Designing a minibinder against an RcpC/CpaB domain protein

The target is a Flp pilus assembly protein, an RcpC/CpaB domain-containing protein from unclassified Elusimicrobiota.

Target sequence: MKTTIKTLLTAFFAAALVLCSQAAPSSDSGYAHKRALKQEIIPGYRGVSLPVPAVQTLFLNAGDRVDLLVTFEAITKGGVKEMVTATILQNIIVVNVFRPEDADGTGVVQLLCNPNEAQYAALSLAQSKRMNVTRRAPGDVELQPMEMASFKKLFR

Starting binder: DDALRNFLIMMMIILKIHENAYKRQMDEGNLDEEEKKKVRKYYMKTMESYFEHVEDQEEYFLENRDEFDEDERREKRRYFREFRRMRRRLRRLR

Every structure and outcome here is a model's prediction, and none has been checked by experiment.

We begin with three binder substitutions: E to K at position 19, N to A at position 20 and Q to H at position 57. This variant is a better predicted binder and becomes the best design so far. Positions 19 and 20 make no steady target contact before or after. H57 keeps the glutamine's packing and backbone hydrogen bond with target I75, and also lies against target A74. That extra packing may help, but we cannot separate the three substitutions.

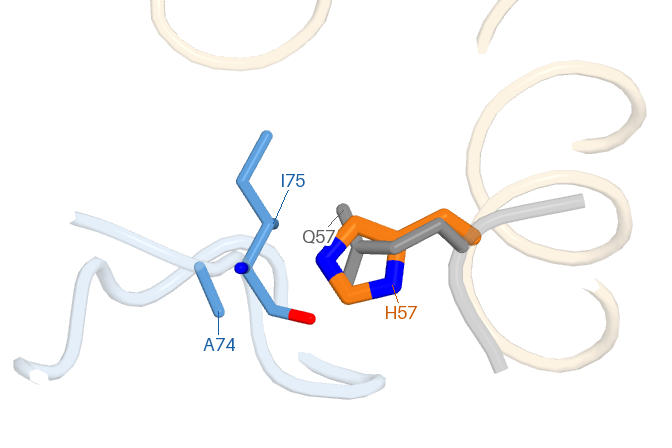
Q to H at position 57 beside target A74 and I75, with the old side chain gray, the new one orange and target residues blue. In every panel, a dashed line is a polar contact in that particular model; the text goes by what most predictions agree on, which may be fewer bonds.

Next comes Y to N at position 42, which is predicted to be advantageous and is carried forward. On the binder's second helix, the tyrosine rests against a target loop at L143, Q144 and P145, whereas the asparagine touches only P145. Less contact does not itself explain a gain; perhaps the loop accommodates a small polar group more easily than a ring.

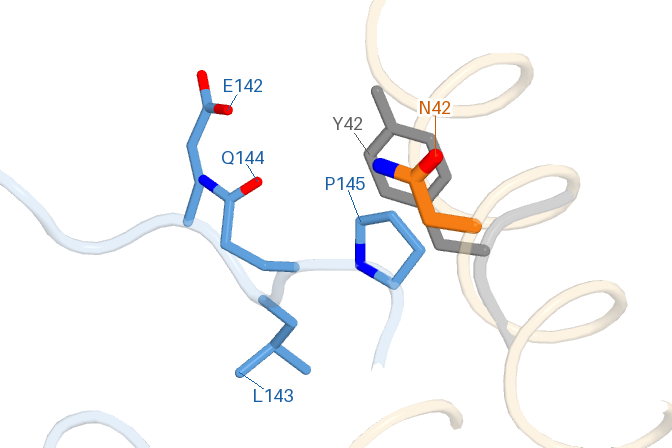
Y to N at position 42, with target E142, L143, Q144 and P145.

Changing Q to H at position 25 is predicted to be tolerated, without improvement, so the glutamine stays. Both side chains lean on target L143, and a new salt bridge elsewhere, from binder E59 to target K77, brings no evident benefit.

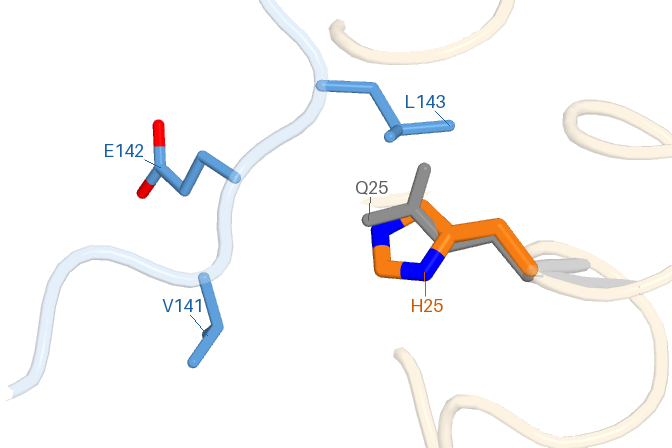
Q to H at position 25, near target V141, E142 and L143.

Now take A to M at position 21, K to Y at position 38 and D to E at position 56. Together they are expected to hurt badly, and we discard them. M21 reaches target L89, where the alanine only grazed target L143. Y38 packs against target E142 and hydrogen-bonds to it, but lacks the charge for the lysine's salt bridge. E56 loses the aspartate's salt bridge with target K152. The lost charge pairs are plausible culprits, though neither is tested alone.

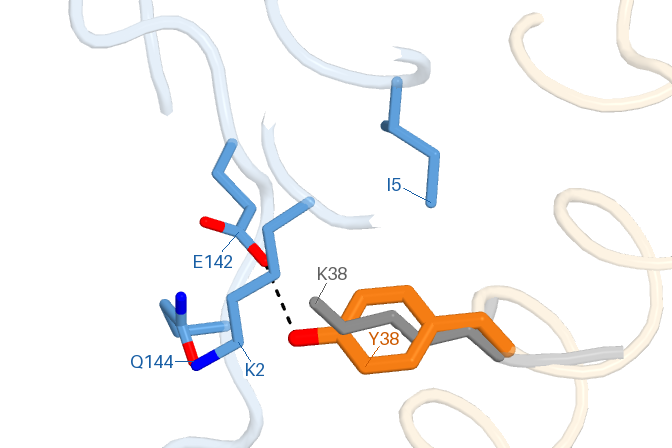
K to Y at position 38, with the old binder overlaid on the new pose and target K2, I5, E142 and Q144 drawn.

The following variant has F to Q at position 7 and Y to N at position 60, and it is a far poorer predicted binder. In the best design so far, F7 sits on target F72 and A74, and Y60 covers target I75 and G79. With both rings replaced by polar amides, the complex cannot be placed with confidence, so we have no new contacts to interpret. One or both rings probably anchor the binder on this nonpolar surface, and both stay.

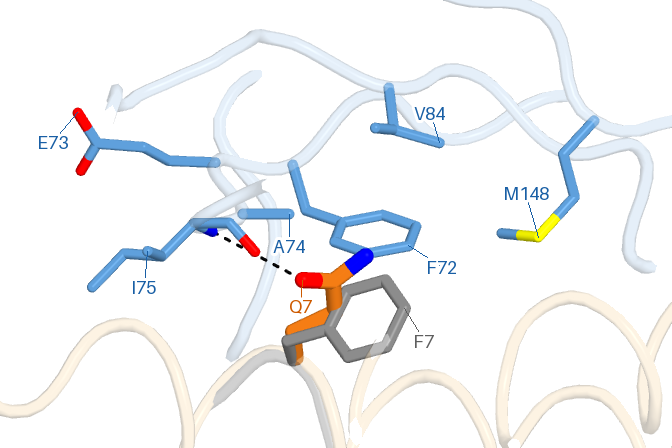
F to Q at position 7, with target F72, E73, A74, I75, V84 and M148.

On its own, H to N at position 57 is predicted to be severely damaging. Asparagine still packs on target I75 and bonds to its backbone, but no longer reaches target A74. Binder A3 and L4 also lose target I75, and binder M11 loses target F72. The hydrogen bond is apparently not enough, and the ring may help seat the neighboring helix. We keep the histidine.

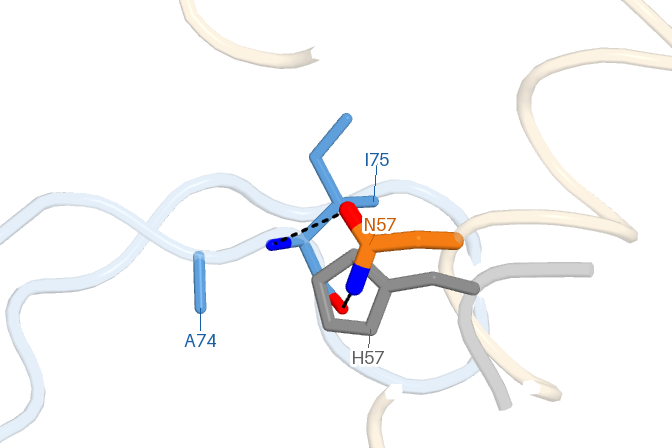
H to N at position 57, beside target A74 and I75.

We then try A to V at position 3 with I to G at position 17. The pair is expected to help, and both go forward. V3, near the start of the first helix, adds target E73 to the alanine's contacts with I75 and K81. G17 all but gives up the isoleucine's packing on target I88 and Y120. Meanwhile, binder I14 gains target A86, and binder H18 and A21 reach target Q90, although a few other contacts go. Removing bulk may let the helix settle differently, or the valine may supply the gain.

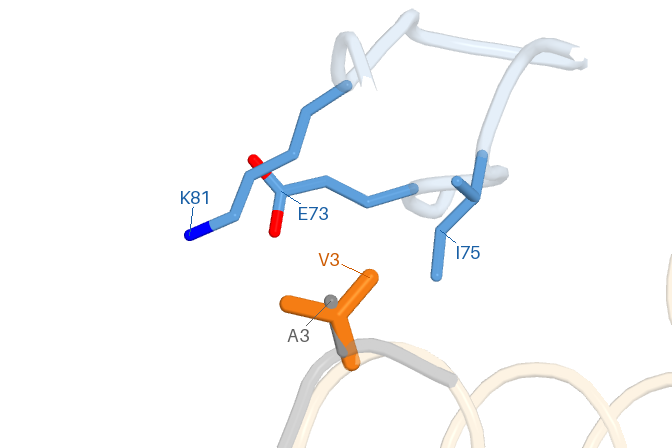
A to V at position 3, with target E73, I75 and K81.

With Y to F at position 50, predicted binding is about unchanged, and the tyrosine stays. Phenylalanine loses contact with target E147 but still lies against target M148, suggesting that the hydroxyl contributes little here.

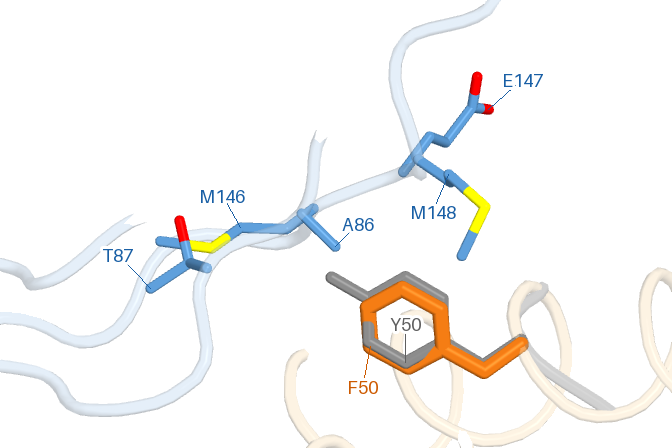
Y to F at position 50, with target A86, T87, M146, E147 and M148.

Another variant combines F to I at position 7, Y to D at position 50 and H to M at position 57. It is predicted to be very damaging and is dropped. I7 touches target E73, A74 and I75, but leaves F72. The short, charged D50 hardly reaches target M148, and M57 loses both the packing and the hydrogen bond at target I75. Any of these could matter, and the loss at 57 fits the sensitivity we have already seen there.

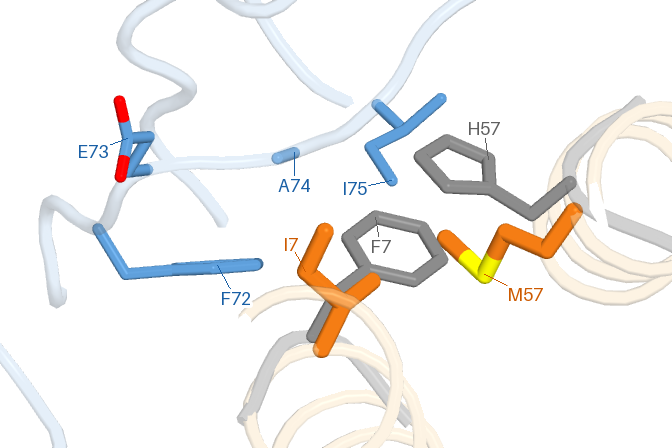
F to I at position 7 and H to M at position 57, with target F72, E73, A74 and I75.

Consider I to V at position 13, R to H at position 24 and K to Q at position 45. The result is a poorer predicted binder, so we set it aside. The shorter V13 keeps target Y120 and L123 but loses I88. H24 cannot replace the arginine's salt bridge with target E117, and Q45 only brushes target P145, where the lysine packed. Each side chain gives something up, so the cost may be shared.

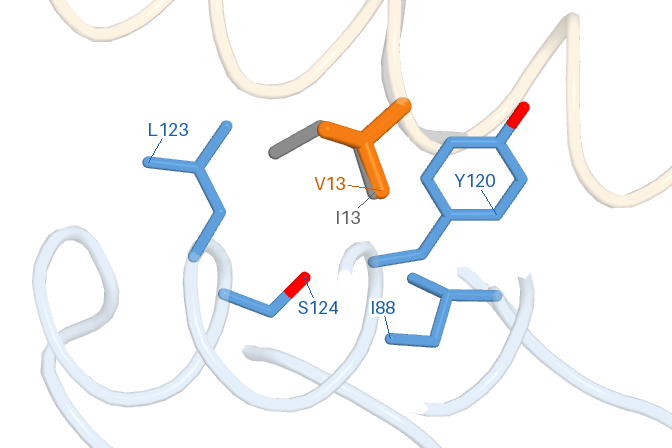
I to V at position 13, among target I88, Y120, L123 and S124.

Next we make H to Q at position 18, A to G at position 21, N to G at position 30 and S to N at position 49. This set is predicted to be advantageous and gives the new best design so far. Q18 keeps the hydrogen bond to the backbone of target T87 and loses the one to Q90, while gaining packing and a backbone-to-backbone hydrogen bond with target I88. G21 gives up packing on target Q90 and L143, and loop position 30 still has no steady contact. N49 bonds to the backbone of target M146, which the serine scarcely touched. The new backbone bonds are a reasonable explanation, though no substitution is isolated.

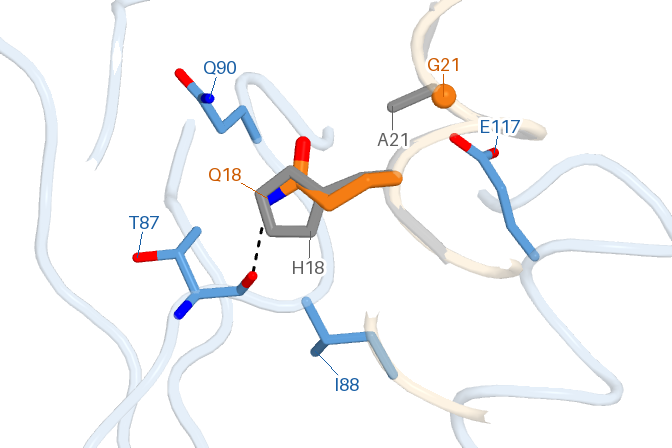
H to Q at position 18 and A to G at position 21, with the old binder overlaid on the new pose and target T87, I88, Q90 and E117 drawn.

Substituting N to E at position 6 is expected neither to help nor to hurt, and is not kept. Glutamate forms a hydrogen bond with target Q127, which the asparagine only skims. Such a bond may gain little over bonding to water.

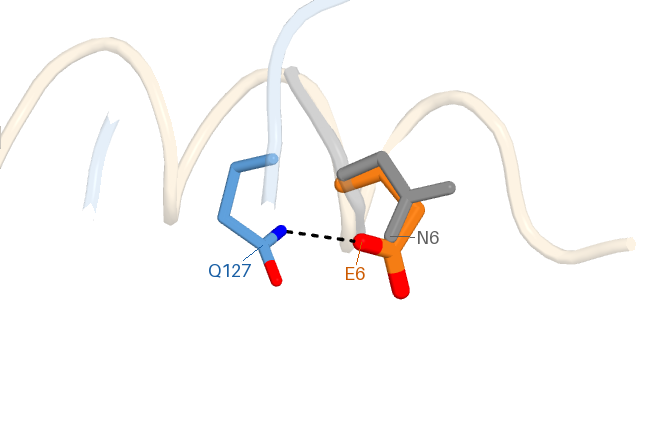
N to E at position 6, beside target Q127.

G to K at position 21 is predicted to be tolerated, again with no gain. Where glycine just grazes target E117, lysine stretches across target Q90, N91, I92 and L143 and bonds to the N91 backbone. However, binder R24 loses its bond to the backbone of target Q90, and binder E28 no longer packs on target Y45. There is room for a long side chain, but the gains and losses may cancel. Glycine stays.

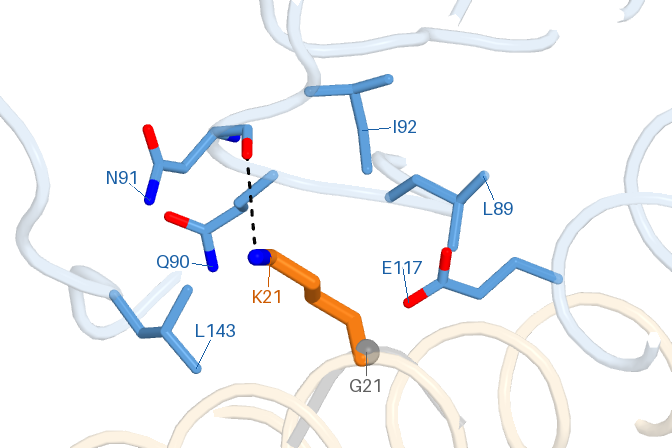
G to K at position 21, with target L89, Q90, N91, I92, E117 and L143.

Pairing D to N at position 1 with Y to F at position 60 leaves predicted binding much the same, and neither is adopted. Position 1 has no steady target contact either way. F60 covers target I75 and G79 just as tyrosine does, so the ring seems sufficient.

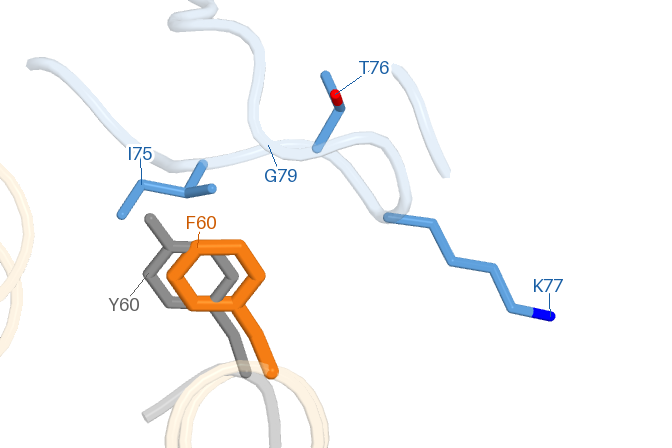
Y to F at position 60, with target I75, T76, K77 and G79.

Now combine L to N at position 4, I to F at position 14, R to Y at position 24 and H to Y at position 53. This variant is expected to hurt greatly and is rejected. Position 4 remains marginal at target I75. F14 adds target T87 and M148 to the isoleucine's contacts, while Y53 spreads from target M148 to T76, V84 and K153 and bonds to S150. Y24 engages only target Y45, losing the arginine's salt bridge with E117 and its bonds to the Q90 and N91 backbone. Binder M11 also loses target F72. The larger rings may crowd the interface, or the missing arginine may be decisive.

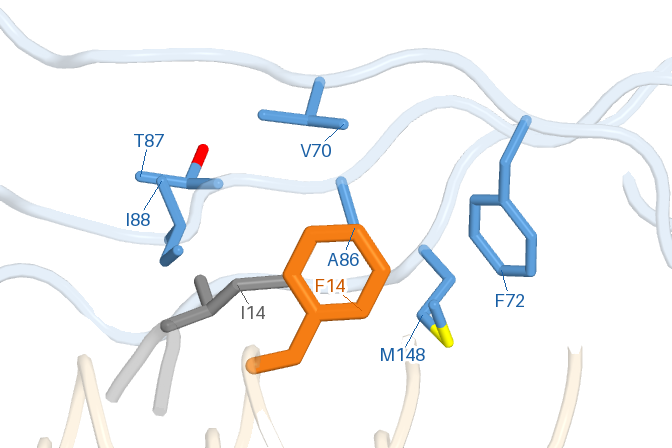
I to F at position 14, among target V70, F72, A86, T87, I88 and M148.

The best design overall is therefore the one that introduced Q18, G21, G30 and N49, and it also carries V3, G17, K19, A20, N42 and H57. It is a far better predicted binder than the start, with a confidently modelled interface.

Final binder: DDVLRNFLIMMMIILKGQKAGYKRQMDEGGLDEEEKKKVRKNYMKTMENYFEHVEDHEEYFLENRDEFDEDERREKRRYFREFRRMRRRLRRLR

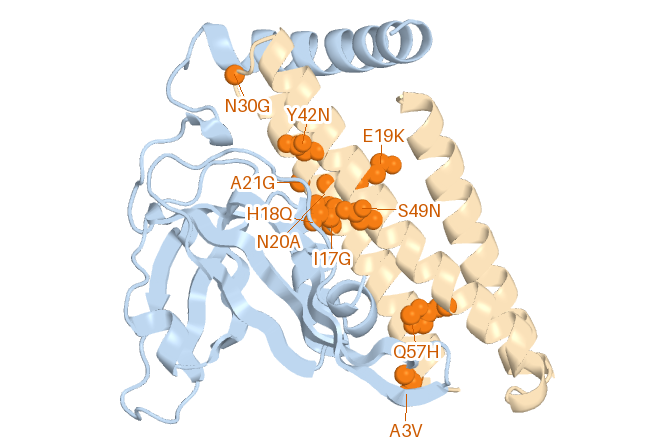
The whole final complex, with the target pale blue, the binder pale orange and side chains that differ from the start as orange spheres.

So what does this target want? The predictions favor nonpolar binder side chains along the first helix, with F7, M10, M11 and I14 around target F72 and I13 against target Y120 and L123. On the second helix, they favor histidine at 57 and an aromatic ring at 60 against target I75, and another ring at 50 against target M148. Either tyrosine or phenylalanine serves at 50 and 60.

Around this core, they favor binder Q18, N42, T46 and N49, which meet the target's backbone with hydrogen bonds, and salt bridges from binder R24, K38 and D56 to target E117, E142 and K152, respectively. Glycine is acceptable at binder positions 17 and 21. The clearest single-position lessons are to prefer asparagine over tyrosine at 42 and to avoid asparagine at 57. The combined variants also caution against removing the rings at 7, 50 and 60, breaking the salt bridges, or enlarging 14 and 53. Extra contact alone does not make a better predicted binder.